# A minibinder against a bacterial NTF2 family protein

The target was a bacterial protein of the nuclear transport factor 2 (NTF2) family. Its site comprised neighbouring strands, a connecting loop and the beginning of a nearby helix.

Target sequence: MILLFLAIGSSDNSDSKKTTKDPRTQRIESQFSQWDGSHRNLVKLIKESMNDAKSFEHVETSYWDMGEYLIVKTTFRGKNAFGGVVKNWVKAKVDLDGNILEVLEQGP

The starting minibinder, 92 residues long: SLAALSDEELAKYSIRQLVFMTEILFPELAEAEGDERAEEIILDIMFIIFVHIFKRQGVDTSRFPDKWREATLDQRKRQVERYHEYILRELQ

In silico complex, binder last:
């Protein structure tokens, strides 16, 4: 299973055929930009840790609804201390209101 | 009754075996459609196995049982799909 999620379909797409989204789904989705799917608070945290925040380029954000909280993974590009553009990712535990509770992992 | 699926008993299996157990339960859940008691039992078994997998992988599960207890049958069905997807995407 290597297909990317659809932009609107993250981990919670398709099995609900409701024409209106329930309040929980709206609460979660409000954390993400409708333009590029980025998680606003996670991007803010990432930029605060970067050598050159203005070089930030969003690549992809995915999330998984674990019930009590979300796991959110953002992949991005940015300049390192030597001016080279590198691709990185950050995975975080995020509450249902968008607060970053913990950075879980990062890499490549 | 579900106490027989303790963390101690489940620890005897590999993560791959535990994931396989949950994967064979999805068709059984589908076969049980309309029998809410059977669906509830199957979903509880899946939940116990998923929580065990998450514990072994360092995921914080401390509040998952409370949220599960509050969830409707349909919400539980969606939640086990989300747990399975996370495991496939990020824990394989």
């Amino acid at each position: 299973m290597i297909l990317l999620f659809l932009a609107i379909g993250s981990s919670d797409n398709s099995d609900s055929k409701k024409t209106t989204k329930d309040p929980r789904t709206q609460r979660i989705e409000s954390q993400f930009s409708q333009w590029d799917g980025s998680h606003r608070n996670l991007v803010k945290l990432i930029k605060e840790s970067m050598n050159d925040a203005k070089s930030f380029e969003h690549v992809e954000t995915s999330y998984w609804d674990m019930g009590e909280y979300l796991i959110v993974k953002t992949t991005f590009r940015g300049k390192n201390a030597f001016g080279g553009v590198v691709k990185n990712w950050v995975k975080a535990k995020v509450d249902l209101d968008g607060n970053i509770l913990e950075v879980l992992e990062q890499g490549p | 009754s579900l106490a027989a699926l303790s963390d101690e008993e489940l620890a005897k299996y590999s993560i791959r075996q535990l994931v396989f157990m949950t994967e064979i339960l999805f068709p059984e859940l589908a076969e049980a459609e309309g029998d809410e008691r059977a669906e509830e039992i199957i979903l509880d078994i899946m939940f116990i196995i998923f929580v065990h997998i998450f514990k072994r992988q360092g995921v914080d599960t401390s509040r998952f049982p409370d949220k599960w207890r509050e969830a409707t049958l349909d919400q539980r069905k969606r939640q086990v799909e989300r747990y399975h997807e996370y495991i496939l995407r990020e824990l394989q």

On the target, the strands presented Trp64 and Ile71 among Glu60, Asp65, Lys73, Lys91 and Lys93. The loop ran from Met66 to Tyr69, while Asp22 and Arg24 lay where the helix began.

All structures, and all gains and losses in binding, were computational estimates rather than measurements. Each mutant of the binder was made from, and compared with, the best design up to then, called the working design.

## Around the target's loop

In the Gln79Lys mutant, the predicted interaction with the target was greatly weakened. Gln79, in binder helix 5, had hydrogen-bonded to the backbone of target Asp65. The mutant could not be placed reliably, perhaps because lysine's ammonium group was a poor substitute for the amide.

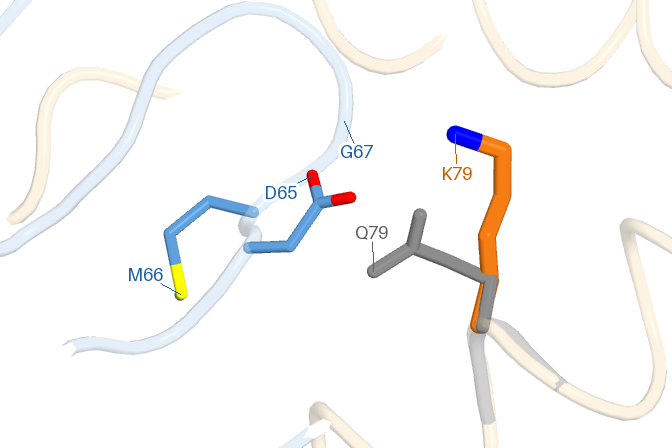
Gln79Lys, with the old side chain in gray, the new in orange, and target Asp65, Met66 and Gly67 in blue. The close-ups each come from a single predicted structure, whose polar contacts are dashed; the text follows the consensus of the predictions, so the two can differ.

Computed binding strength for Arg63Glu was lower than for the working design. Arg63, in binder helix 4, had rested against target Glu68. No dependable complex emerged, but repulsion between neighbouring carboxylates was a plausible cause.

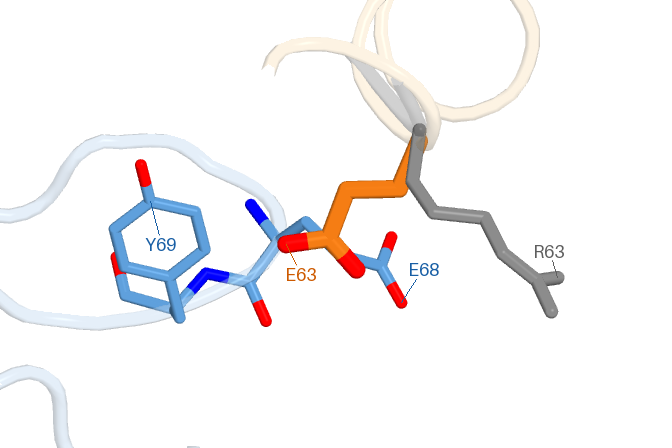
Arg63Glu beside target Glu68 and Tyr69.

Under Phe64Met, the modelled affinity rose, and this mutant became the working design. In binder helix 4, phenylalanine had touched target Met66, Glu68 and Tyr69, whereas methionine touched only Met66. The binder shifted: its Arg63 met target Gly67, its Lys67 met target Arg24 and Asp65, and its Arg82 lost its contacts with Asp65, salt bridge included. The flexible side chain may have allowed a better overall fit.

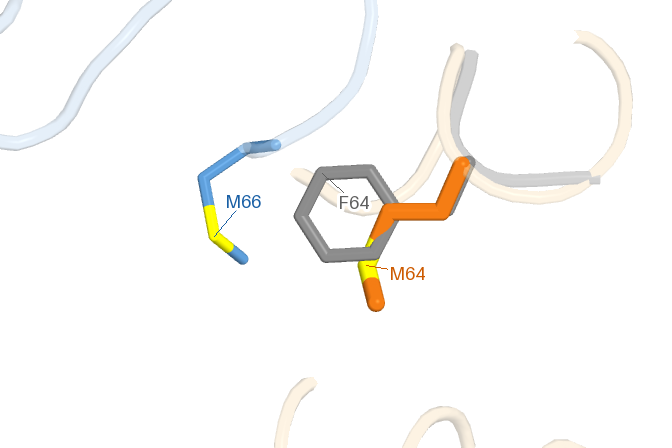
Phe64Met with target Met66.

Given Asp60Asn, the binder was expected to bind far worse. Asp60, in a binder loop, had formed a salt bridge with target Lys93 and lain against target Tyr69, hydrogen-bonding to it through its own backbone. The mutant had no convincing bound position. Since asparagine keeps nearly the same shape, the missing charge was the likely cause.

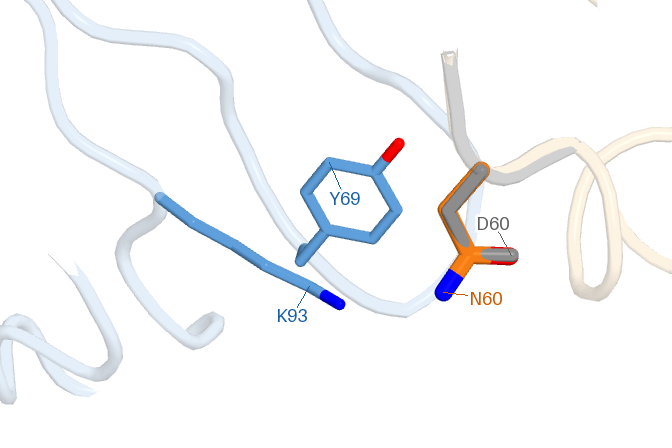
Asp60Asn near target Tyr69 and Lys93.

## The strands and their lysines

With Tyr86Lys, the modelled interaction was much weaker. The tyrosine, in binder helix 5, had lain against target Trp64 and Ile71, and the mutant's placement was uncertain. Lysine probably covered this nonpolar patch poorly while bringing positive charge near target Lys91.

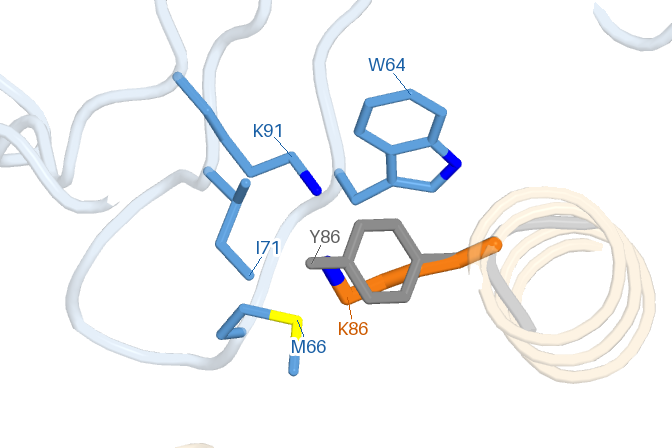
Tyr86Lys among target Trp64, Met66, Ile71 and Lys91.

Predicted binding for Asp60Gly was far below that of the working design. Glycine removed the binder carboxylate that had paired with target Lys93, and no reliable pose remained. A looser loop may have contributed, but lost charge accounted for both this result and the asparagine one.

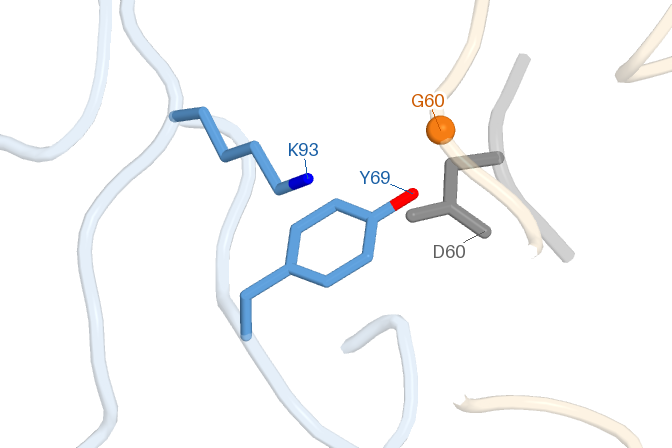
Asp60Gly with target Tyr69 and Lys93.

## Binder helix 5 opposite target Asp65 and Met66

Under Gln79Arg and Arg82Lys together, the computed affinity moved upward, and both changes were kept. Binder Gln79 by then had no lasting contact, whereas arginine reached target Gly67, despite approaching the like-charged target Arg24. Binder Lys82, like the arginine before it, touched target Trp64 and hydrogen-bonded to the backbone of target Tyr63.

Elsewhere, binder Arg78 gained a salt bridge with target Asp22, and binder Tyr83 met target Met66. Binder Lys67 traded target Arg24 for Glu68, and binder Arg63 left target Gly67. Neither change could be credited alone from this mutant.

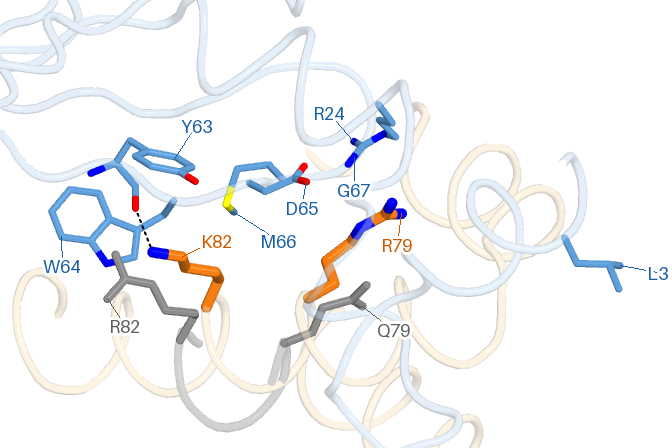
Gln79Arg and Arg82Lys with target residues including Arg24, Tyr63, Trp64, Asp65 and Gly67.

Given Tyr83Phe, the binder was predicted to bind better, and the change was carried forward. Either ring leaned on target Met66, so the hydroxyl seemed dispensable. Binder Arg79 gained a salt bridge with target Asp65, which may have outweighed the loss of a hydrogen bond that binder Tyr86 had been making to target Lys91.

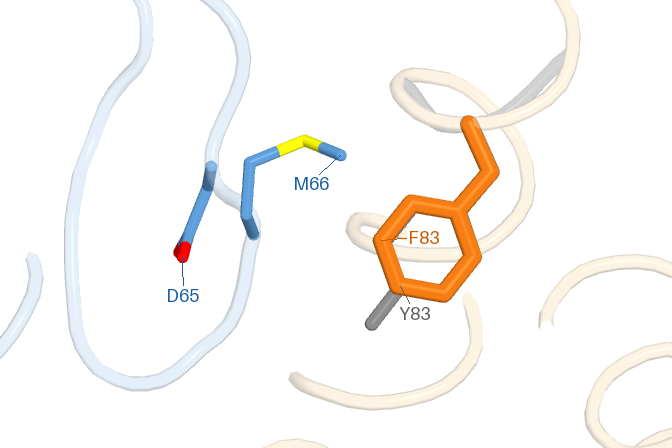
Tyr83Phe beside target Asp65 and Met66.

## The Trp64 face and the binder's scaffold

In the Glu90Ala mutant, the computed interaction was severely weakened. Glu90, in binder helix 5, had touched target Trp64 and formed salt bridges with target Lys73 and Lys91. The mutant could not be positioned with confidence, probably because a methyl group offered these lysines neither reach nor countercharge.

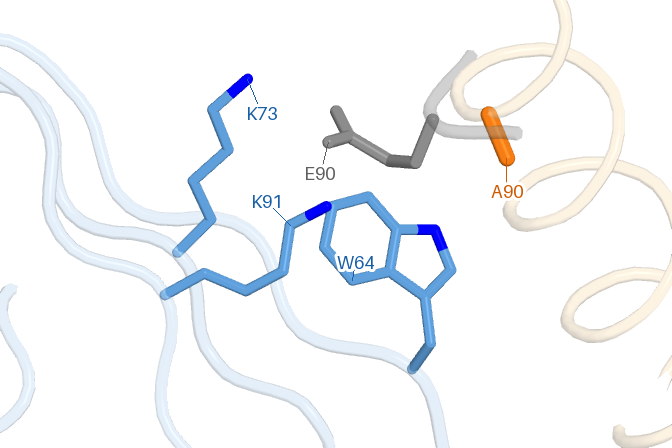
Glu90Ala with target Trp64, Lys73 and Lys91.

Modelled binding strength for Glu40Ser was higher than for the working design, which it replaced. Neither residue at this position in binder helix 3 kept contact with the target. Hydrogen bonds appeared between binder Glu85 and target Trp64 and between binder Tyr86 and target Lys91, but the contacts did not explain how the distant change acted.

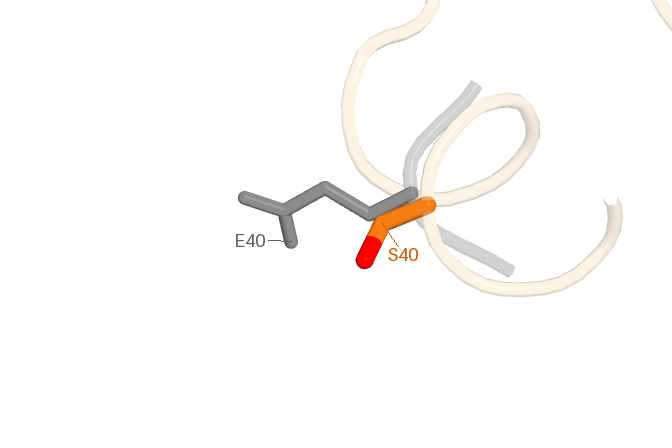
Glu40Ser, with no target residue near enough to draw.

Under Glu85Trp, the predicted affinity fell steeply. Glu85, in binder helix 5, had both touched and hydrogen-bonded to target Trp64. The mutant gave no trustworthy complex. An indole cannot accept hydrogen bonds as a carboxylate does, and its bulk may also have crowded the site.

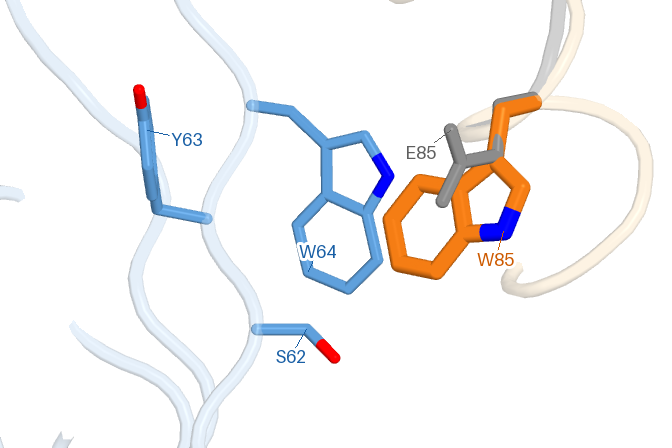
Glu85Trp near target Ser62, Tyr63 and Trp64.

Given Tyr86Trp, the binder was expected to hold the target far less well. Its tyrosine had combined packing against target Trp64 and Ile71 with a hydrogen bond to target Lys91. Tryptophan, larger and without the hydroxyl, left the pose unresolved, suggesting that aromatic character alone was insufficient.

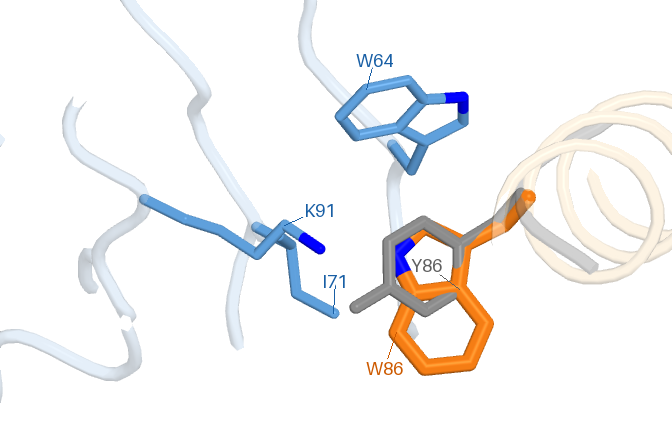
Tyr86Trp with target Trp64, Ile71 and Lys91.

## The side chain and backbone of target Asp65

With Arg79Lys, the modelled interaction was greatly weakened. Binder Arg79 had paired with target Asp65 and touched target Gly67, but lysine retained only the unfavourable closeness to target Arg24. The binder shifted, separating its Arg78 from target Asp22 and its Phe83 from target Met66, while its Lys67 neared Arg24 and exchanged packing for a salt bridge with target Glu68. Positive charge apparently needed arginine's reach and broad hydrogen-bonding group.

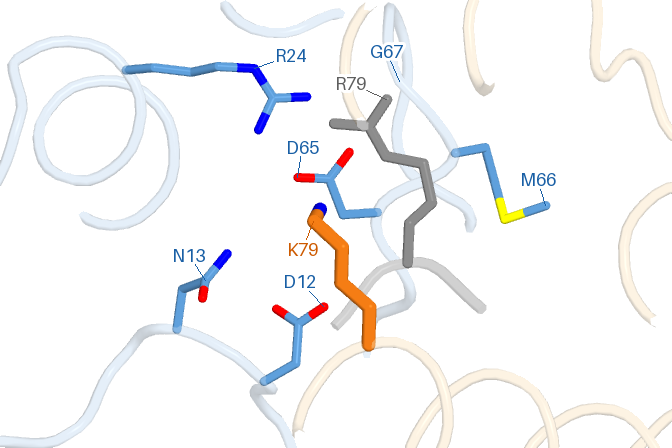
Arg79Lys with target residues including Arg24, Asp65, Met66 and Gly67.

Computed binding for Phe83Trp exceeded that of the working design, and the change was adopted. The binder's phenylalanine had rested on target Met66, whereas tryptophan hydrogen-bonded to the backbone of target Asp65. This bond, presumably from the indole NH, may have outweighed the contacts lost between binder Arg79, Lys82 and Glu85 and target Gly67, Tyr63 and Trp64, respectively, although Glu85 kept its hydrogen bond.

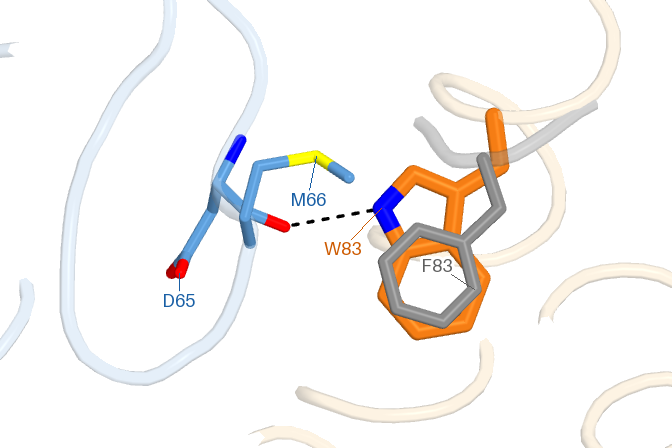
Phe83Trp beside target Asp65 and Met66.

Under Arg79Gln, the predicted affinity dropped sharply. Restoring the binder's original glutamine removed the charge that had paired with target Asp65, and left no credible binding arrangement. Because binder Lys82 stayed in place, this mutant indicated that arginine mattered in its own right in this design.

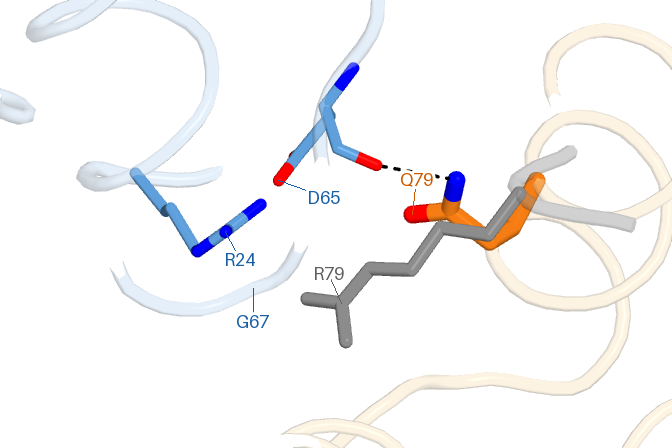
Arg79Gln near target Arg24, Asp65 and Gly67.

## The surroundings of target Ile71

Given Tyr86Arg, the binder was predicted to bind much worse. It gave up the ring that had covered target Trp64 and Ile71, and its position became uncertain. Like lysine, arginine probably suffered from carrying positive charge toward target Lys91.

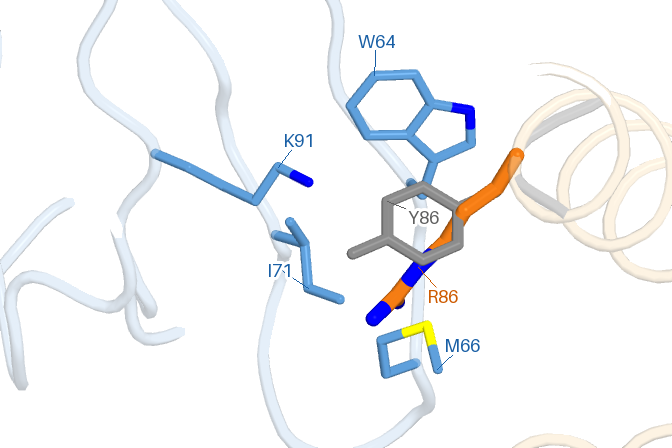
Tyr86Arg among target Trp64, Met66, Ile71 and Lys91.

In the Val59Trp mutant, the computed interaction was far weaker. Val59, in a binder loop, had only grazed target Met66, Tyr69 and Ile71. The mutant had no well-defined pose, and such light contacts did not explain the loss, though the indole may have lacked room.

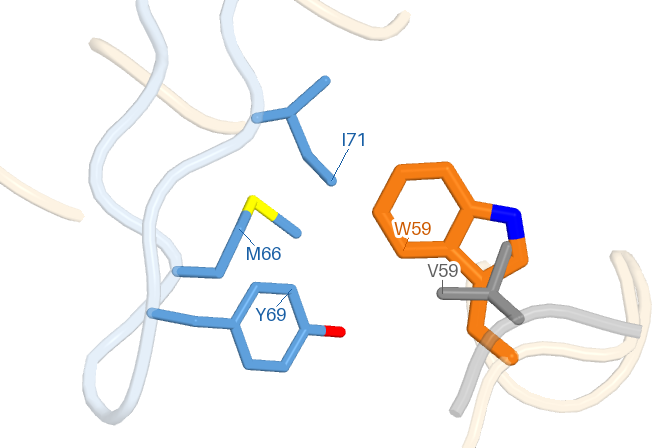
Val59Trp near target Met66, Tyr69 and Ile71.

Modelled binding strength for Tyr86Ile was much lower than for the working design. Isoleucine was nonpolar but offered neither a flat ring for target Trp64 and Ile71 nor a hydroxyl for target Lys91, and no secure placement emerged. Taken together, the changes at this position suggested a need for tyrosine's particular shape and chemistry.

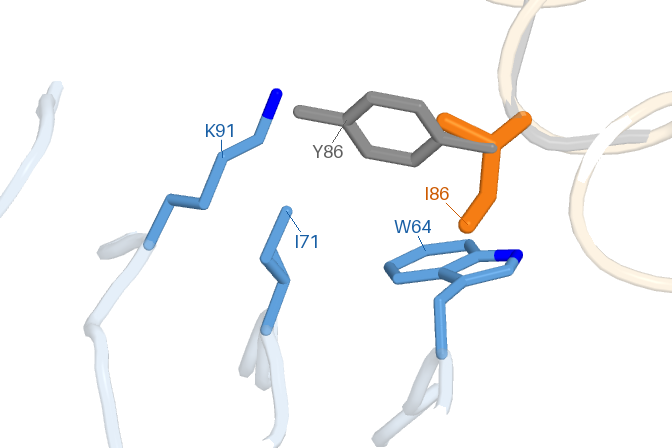
Tyr86Ile with target Trp64, Ile71 and Lys91.

## The whole interface

The best design carried Glu40Ser, Phe64Met, Gln79Arg, Arg82Lys and Tyr83Trp. It was predicted to bind far better than the start, with a confidently modelled interface.

Final sequence: SLAALSDEELAKYSIRQLVFMTEILFPELAEAEGDERAESIILDIMFIIFVHIFKRQGVDTSRMPDKWREATLDQRKRRVEKWHEYILRELQ

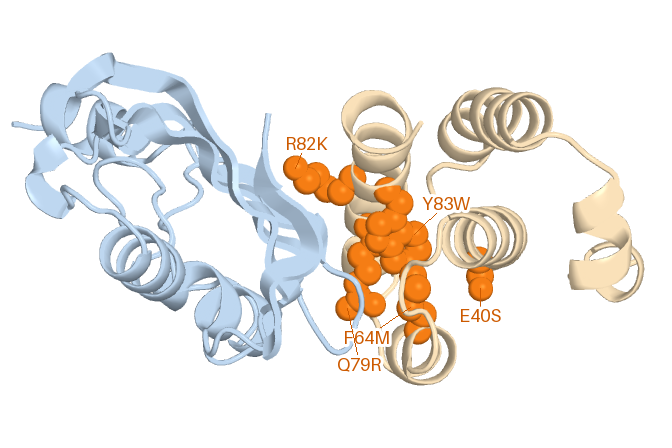
The final complex, with the target pale blue, the binder pale orange and side chains differing from the start as orange spheres.

The predictions favoured a binder that met the target's charges with opposite ones: Asp60 facing target Lys93, Glu90 facing target Lys73 and Lys91, Arg79 facing target Asp65, and Arg63 facing target Glu68. On the strands, they favoured binder Tyr86 over target Trp64 and Ile71, with binder Glu85 hydrogen-bonding to Trp64. Near the loop, they preferred a flexible binder Met64 against target Met66 and binder Trp83 bonding to the Asp65 backbone. Away from the interface, serine was preferred to glutamate at binder position 40, for unclear reasons.

On the binder, the predictions argued against neutralising Asp60 or Glu90, reversing the charge at 63, placing lysine or glutamine at 79, or introducing tryptophan at 59 or 85. At position 86, every replacement tried, whether positive, branched or larger, was strongly disfavoured.